Client: The target is an SH3b domain-containing protein from Actinomycetes.

Target sequence: MGAALLATALLGGTAGVAAAAPEVGTQAARGYVTQGNLRKDPNLSAAIIVTIYNQWVDINCWIDAGPNGFGSNRWFKATYYGQTGYLSSGVVSSQPSVGHC

Starting binder: QSMLETKVTQLRNLVKIMRKKGLSRETKRQIYKNFQMGLSDFKKYIRKTGVRDPALEAAAAELEREMKALQ

Computed backbone of the complex, before any changes:
């Protein structure tokens, strides 16, 4: 007769605080670029929007696509003063932890 | 697209960014520094290779004047 304590009346409100995951209201992740090409697409044939010199850029996410020129397929989607494109991971020093695009 | 044209296109894109409204003084300074590096790279390419295109060289000079006026 002792099985009456299913007092797991958890309100279904497990705090949706996870949905407010750190991405909301946090600073954009930043990567440093000594010299790197911001390209329209994550491949070496894509047009270069701008070459970035000695600047921090916002890193949005990562994606694996074509060869990046550094022995990897990894690219960062990045934003440079309102211009969004793709950087080879090999041109980004001080790489932040970011999600998959 | 020639290498000179590719380099001038990048300078044009920086001027386009610099023309945006509401840029902070710090933001303008960073874009201007990047433009100066890109222009230096353009001039270095000409010096090292001897490749010339008078029209693209004139375009780069005009972009420099515009960038100076915008900063």
């Amino acid at each position: 007769m002792g099985a009456a304590l299913l007092a797991t009346a958890l309100l279904g409100g497990t705090a949706g605080v996870a949905a407010a995951a750190p991405e909301v209201g946090t600073q954009a992740a930043r990567g440093y670029v000594t010299q790197g090409n911001l390209r329209k697409d994550p491949n070496l044939s894509a047009a270069i929007i701008v070459t970035i010199y000695n600047q921090w850029v916002d890193i949005n996410c990562w994606i694996d696509a074509g060869p990046n020129g550094f022995g990897s397929n990894r690219w960062f989607k990045a934003t440079y003063y309102g211009q969004t494109g793709y950087l080879s991971s090999g041109v980004v020093s001080s790489q932040p932890s970011v999600g998959h695009c | 697209q020639s290498m000179l044209e590719t380099k001038v296109t990048q300078l044009r894109n920086l001027v386009k960014i610099m023309r945006k409204k509401g840029l902070s003084r710090e933001t303008k300074r960073q874009i201007y520094k990047n433009f100066q590096m890109g222009l230096s790279d353009f001039k270095k390419y000409i010096r090292k290779t001897g490749v010339r295109d008078p029209a693209l060289e004139a375009a780069a000079a005009e972009l420099e004047r515009e960038m100076k006026a915008l900063q």

Consultant: Every structure and outcome here is a computed prediction, with nothing measured in an experiment.

Client: The first step changes the binder's Q to P at position 30 and G to A at position 38. What happens?

Consultant: The pair outperforms the start in silico and becomes the template. Both positions lie in the second helix. P30 keeps the backbone hydrogen bond to the target's Q55 but gives up glutamine's other bond to it and the contact with the target's Y81. Meanwhile, the binder's N34 gains a bond to Q55. A38, like the glycine, only grazes the target's Y53. Alanine may steady the helix, but neither replacement can be credited alone.

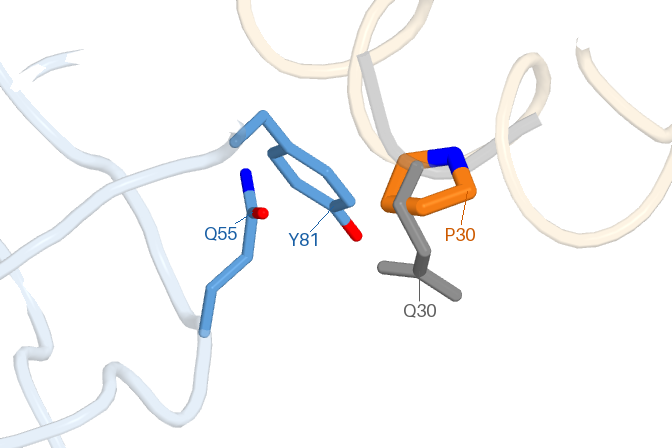
Q to P at position 30 beside the target's Q55 and Y81, with the old side chain gray, the new one orange and target residues blue. The close-ups each come from a single predicted structure, whose polar contacts are dashed; the text counts only contacts that most of the models share.

Client: What about Q to I at position 10 with I to A at position 17, both in the first helix?

Consultant: The design ranks far lower, so the template stays. Q10 hydrogen-bonds to the target's T51, including its backbone, which isoleucine's hydrocarbon side chain cannot do. I17 rests against the target's Y80, Y81 and Q83, whereas the small alanine just brushes Y81. The binder adopts a different pose, plausibly because both anchors are gone.

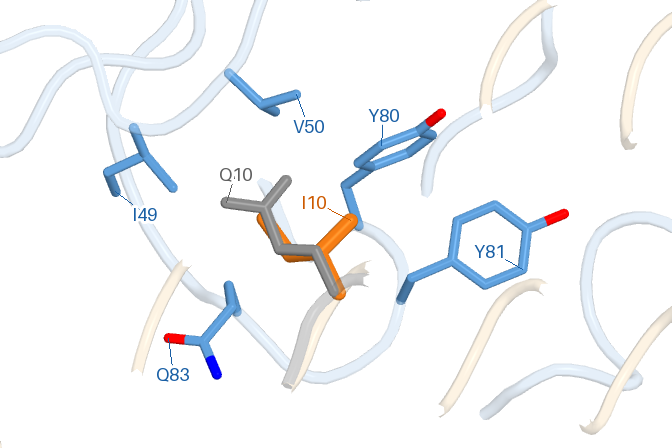
Q to I at position 10 near the target's V50 and Q83, with the old binder laid onto the new pose.

Client: And T to L at position 9, with I to D at position 17?

Consultant: That is predicted to be very damaging, leaving no reliable placement for the binder. T9 only skims the target's I48 and I49, so the likelier cause is aspartate, which brings a charge to where I17 meets two target tyrosines.

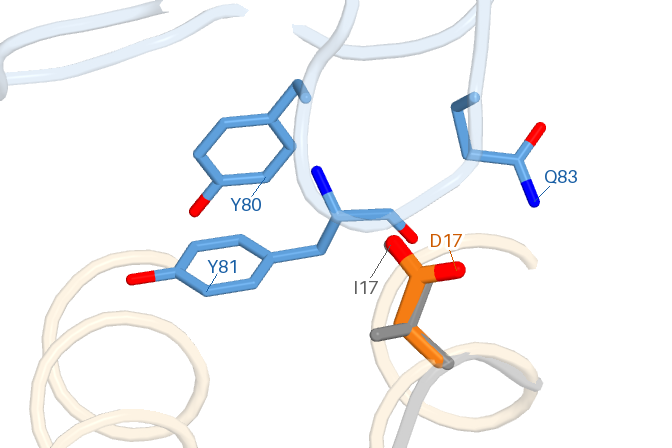
I to D at position 17 by the target's Y80, Y81 and Q83, with the variant laid onto the earlier pose.

Client: Suppose we change N to E at position 13 and P to I at position 30.

Consultant: The modelled interface deteriorates sharply. In the template, N13 of the first helix hydrogen-bonds to the backbone of the target's I49, and P30 bonds to its Q55. Neither new residue keeps a lasting contact. The pose shifts, and the binder's Q10 loses its backbone bond to the target's T51. Glutamate is longer than asparagine and lacks its amide hydrogen-bond donor, which may contribute.

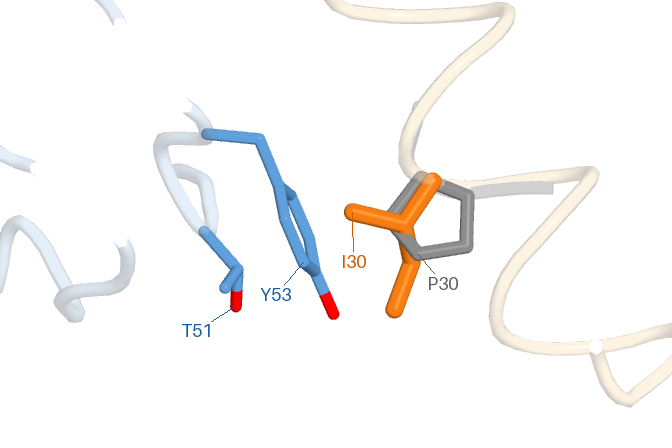
P to I at position 30 with the target's T51 and Y53, the old binder laid onto the new pose.

Client: How do N to E at position 34 and M to K at position 37 fare?

Consultant: They underperform heavily in silico, and the binder's position becomes uncertain. N34, in the second helix, hydrogen-bonds to the target backbone at T51 and Y53 and also to Q55, while M37 lies against Y53. An amide can both donate and accept hydrogen bonds, but charged glutamate only accepts, so it probably cannot sustain that network. Lysine also puts a charge beside the tyrosine ring.

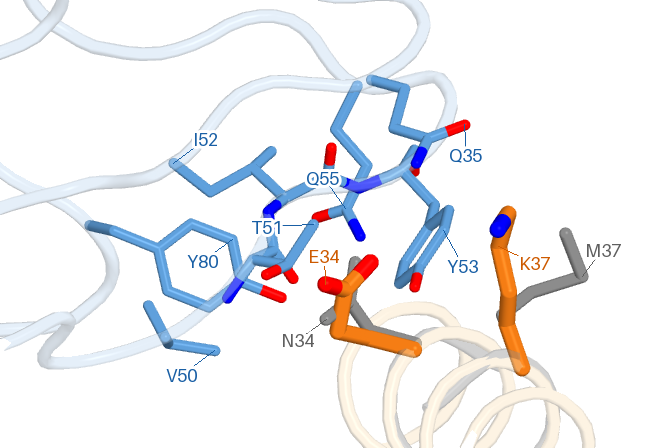
N to E at position 34 and M to K at position 37 near the target's T51, Y53 and Q55, laid onto the earlier pose.

Client: What follows from N to W at position 13 and D to I at position 41?

Consultant: This variant ranks much lower. W13 spreads over the target's I49, V50, Y80 and Q83, and I41 in the second helix now leans on its Y53. However, N13's backbone bond disappears, the binder's Q10 loses contact with the target's I48 and T51, and I17 leaves the target's Y80. The bulky ring seems to gain surface at its neighbours' expense.

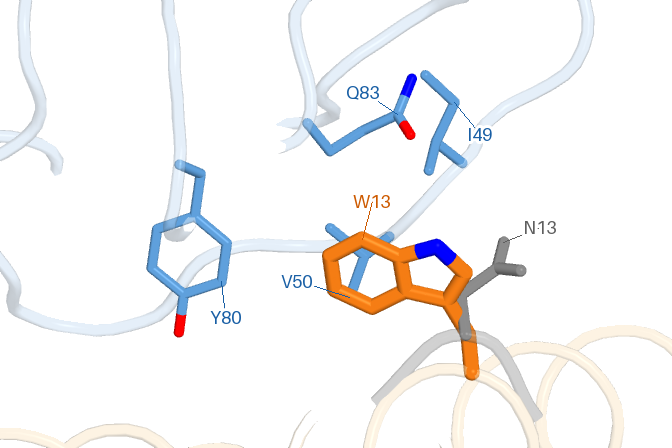
N to W at position 13 among the target's I49, V50, Y80 and Q83.

Client: Take L to F at position 14, K to M at position 20 and M to L at position 37.

Consultant: Together they are predicted to be very harmful. F14 in the first helix still touches the target's V50, and L37 still touches its Y53. In the binder's loop, M20 trades lysine's hydrogen bond to the backbone of the target's Y81 for simple packing. The binder's N34 also loses its bond to the target's T51 backbone. Hydrophobic contact apparently does not make up for those bonds.

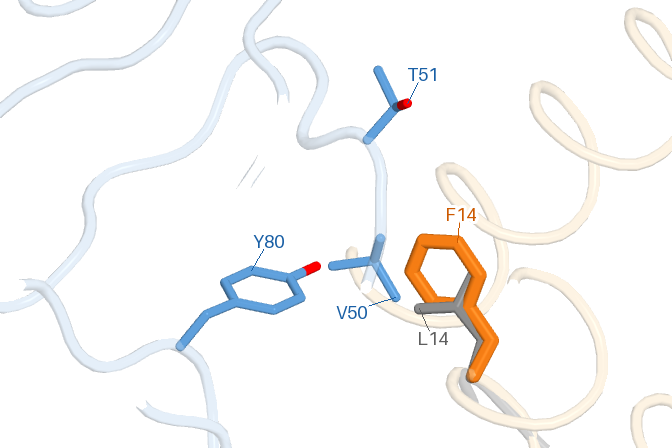
L to F at position 14 near the target's V50, T51 and Y80.

Client: What if it is L to M at position 14, K to L at position 20 and N to G at position 34?

Consultant: The result ranks far below the template, with no dependable binding arrangement. Methionine might still cover the target's V50, but leucine cannot make K20's side-chain hydrogen bond, and glycine has nothing to replace N34's amide. Those polar losses are the likelier explanation.

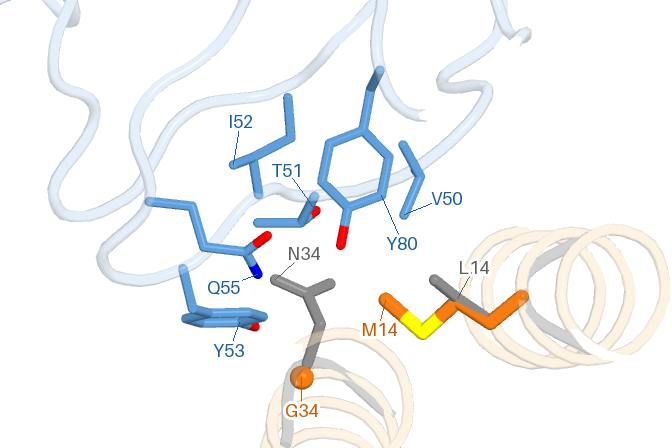
N to G at position 34 and L to M at position 14 by the target's V50, T51 and Y53, laid onto the earlier pose.

Client: And L to I at position 14, K to L at position 20 and I to V at position 31?

Consultant: The modelled interface deteriorates severely, and no convincing pose emerges. Isoleucine alters the shape presented to the target's V50, valine shortens a second-helix residue resting on its Y81, and leucine removes the donor at position 20. The fit may be exacting even among similar hydrophobic residues, though the effects cannot be separated.

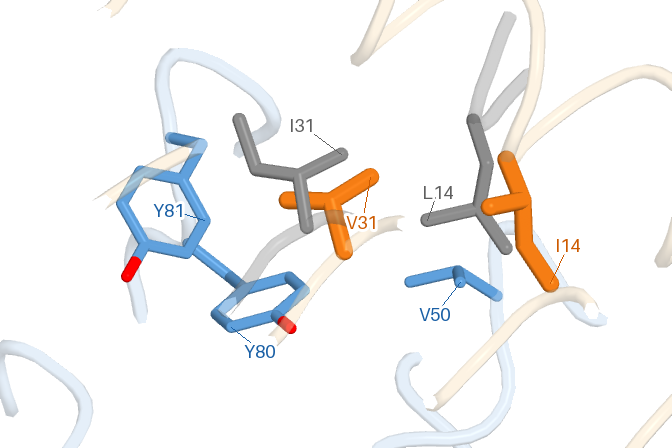
I to V at position 31 and L to I at position 14 near the target's V50, Y80 and Y81.

Client: How about T to D at position 6 and A to V at position 38?

Consultant: This step is predicted to be advantageous and gives the new template. D6, early in the first helix, loses threonine's contact with the target's I48, while V38 lightly touches its T51 and Y53. The binder's D41 gains a hydrogen bond to Y53, which may help, but P30 loses its bond to the target's Q55. These contacts do not clearly explain the gain.

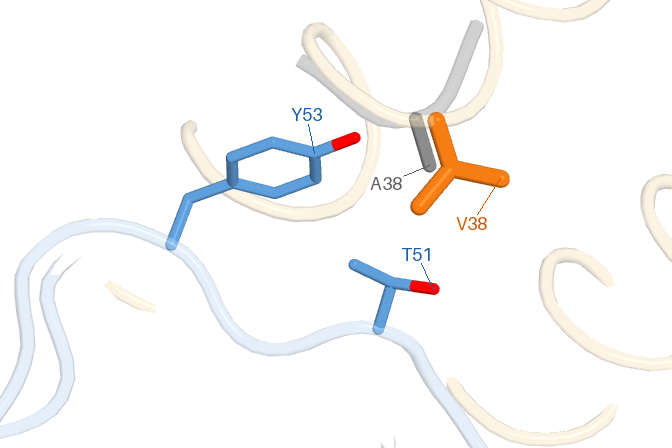
A to V at position 38 beside the target's T51 and Y53.

Client: What comes of K to R at position 16 and I to V at position 17?

Consultant: The pair underperforms in silico and is set aside. K16 has only a glancing contact with the target's Q83, and R16 has no persistent one. V17 keeps Q83 but loses the target's Y80 and Y81, suggesting that valine, one carbon smaller than isoleucine, is too short to span this patch.

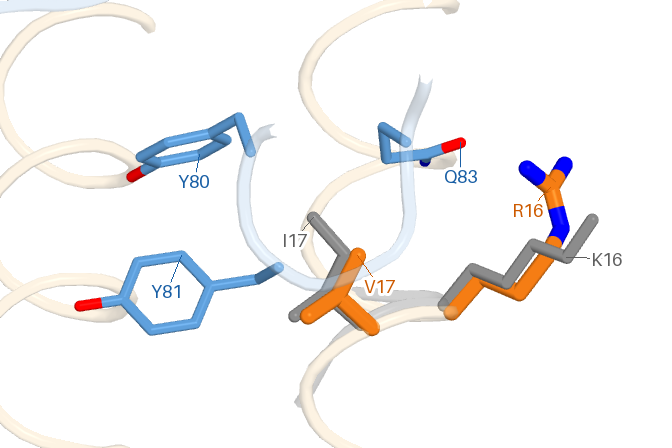
I to V at position 17 and K to R at position 16 by the target's Y80, Y81 and Q83.

Client: Consider T to D at position 9, Q to T at position 10 and V to A at position 38.

Consultant: The modelled interface improves, and this becomes the template. T10 keeps the hydrogen bond to the target's T51 backbone and nestles against V50 and T51, though it gives up glutamine's other T51 bond and the I48 contact. The binder's D6 now meets I48, and P30 regains its bond to the target's Q55. D9 and A38 make only faint contacts. Threonine's hydroxyl may supply what isoleucine lacks here, although the three replacements share the credit.

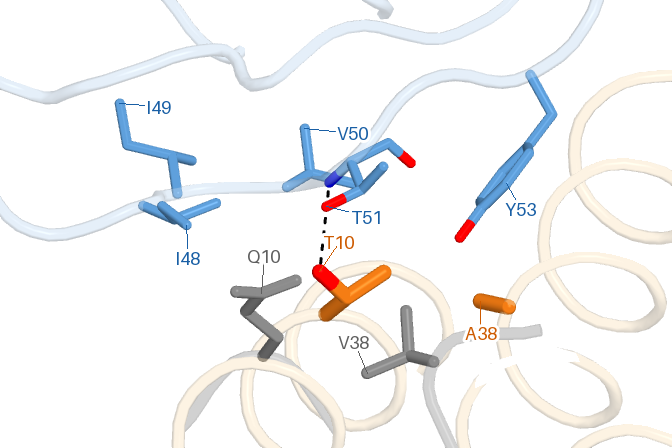
Q to T at position 10 and V to A at position 38 along the target's I48 to T51 and Y53.

Client: What about N to E at position 34 with M to F at position 37?

Consultant: They are predicted to be highly damaging, and the binder finds no clear seat. In this template, N34 bonds to the target backbone at T51 and Y53 while fitting against I52, Y53 and Q55. Glutamate fares poorly whether position 37 is charged or aromatic, which casts suspicion on losing the asparagine.

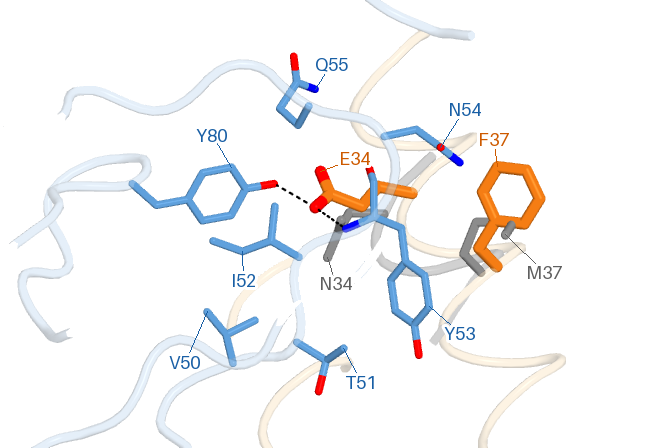
N to E at position 34 and M to F at position 37 near the target's T51, I52, Y53 and Q55.

Client: And I to T at position 17 with A to I at position 38?

Consultant: That ranks far lower, without a trustworthy pose. Threonine is smaller and more polar than isoleucine, probably a poor match for the target's Y80 and Y81. Isoleucine at position 38 might also crowd the target's Y53, although valine is accommodated there.

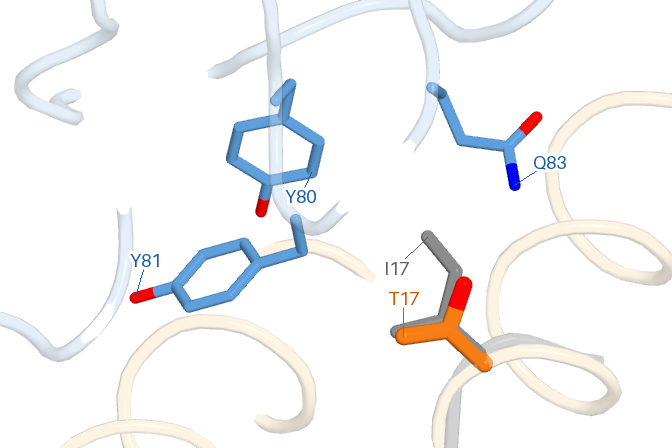
I to T at position 17 by the target's Y80, Y81 and Q83, laid onto the earlier pose.

Client: Suppose it is P to R at position 30 and N to E at position 34.

Consultant: The combination underperforms drastically in silico, leaving the pose unresolved. Arginine adds a long, charged side chain where proline bonds to the target's Q55 through its backbone. M37 is untouched this time, which strengthens the inference that replacing N34's amide is the recurring problem.

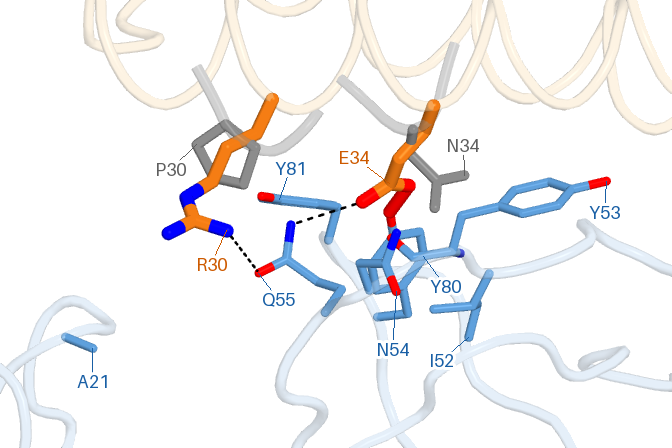
N to E at position 34 and P to R at position 30 near the target's Y53, Q55 and Y81.

Client: What do N to Y at position 34 and M to L at position 37 do?

Consultant: They are predicted to be strongly harmful, with no credible placement on the target. Leucine at position 37 can reach the target's Y53, as seen earlier, so tyrosine is the likelier culprit. Its ring is probably too large for the space where asparagine meets the target backbone.

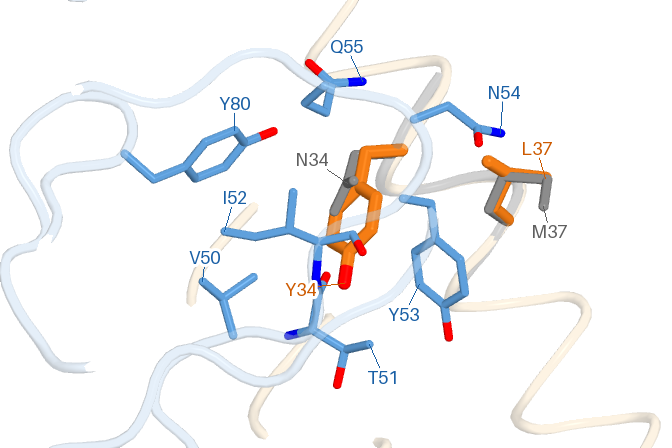
N to Y at position 34 and M to L at position 37 near the target's T51, I52 and Y53, laid onto the earlier pose.

Client: Which design comes out best overall?

Consultant: The one carrying D6, D9, T10, P30 and A38, which ranks far higher than the start and has a confidently predicted interface.

Final binder: QSMLEDKVDTLRNLVKIMRKKGLSRETKRPIYKNFQMALSDFKKYIRKTGVRDPALEAAAAELEREMKALQ

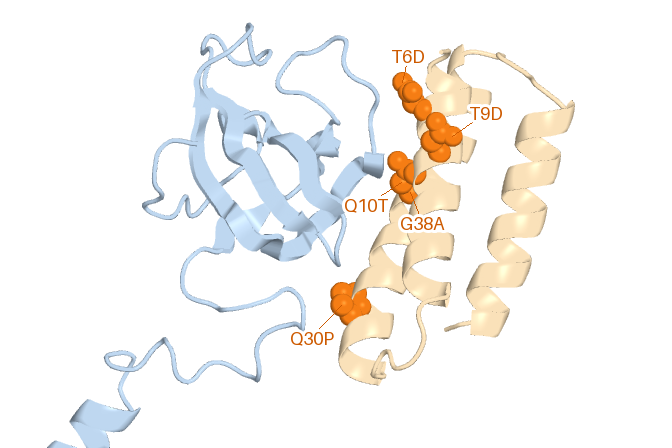
The final complex, with the target pale blue, the binder pale orange and side chains that differ from the start as orange spheres.

Client: So what does this target want from a binder?

Consultant: The predictions favor compact polar side chains that hydrogen-bond to its strand backbone: the binder's T10 to T51, N13 to I49, and N34 to T51 and Y53. Around them they favor well-fitted hydrophobic residues, with L14 on the target's V50, I17 across Y80, Y81 and Q83, I31 on Y81, and M37 on Y53. At the edges, the binder's P30 bonds to the target's Q55 and D41 to its Y53, while alanine or valine suits position 38.

They disfavor a smaller or polar residue at position 17, glutamate or tryptophan at 13, and glutamate, glycine or tyrosine at 34. Since the replacements come in groups, these preferences are inferences, but the broad pattern is to avoid trading hydrogen bonds to the target backbone for hydrophobic bulk.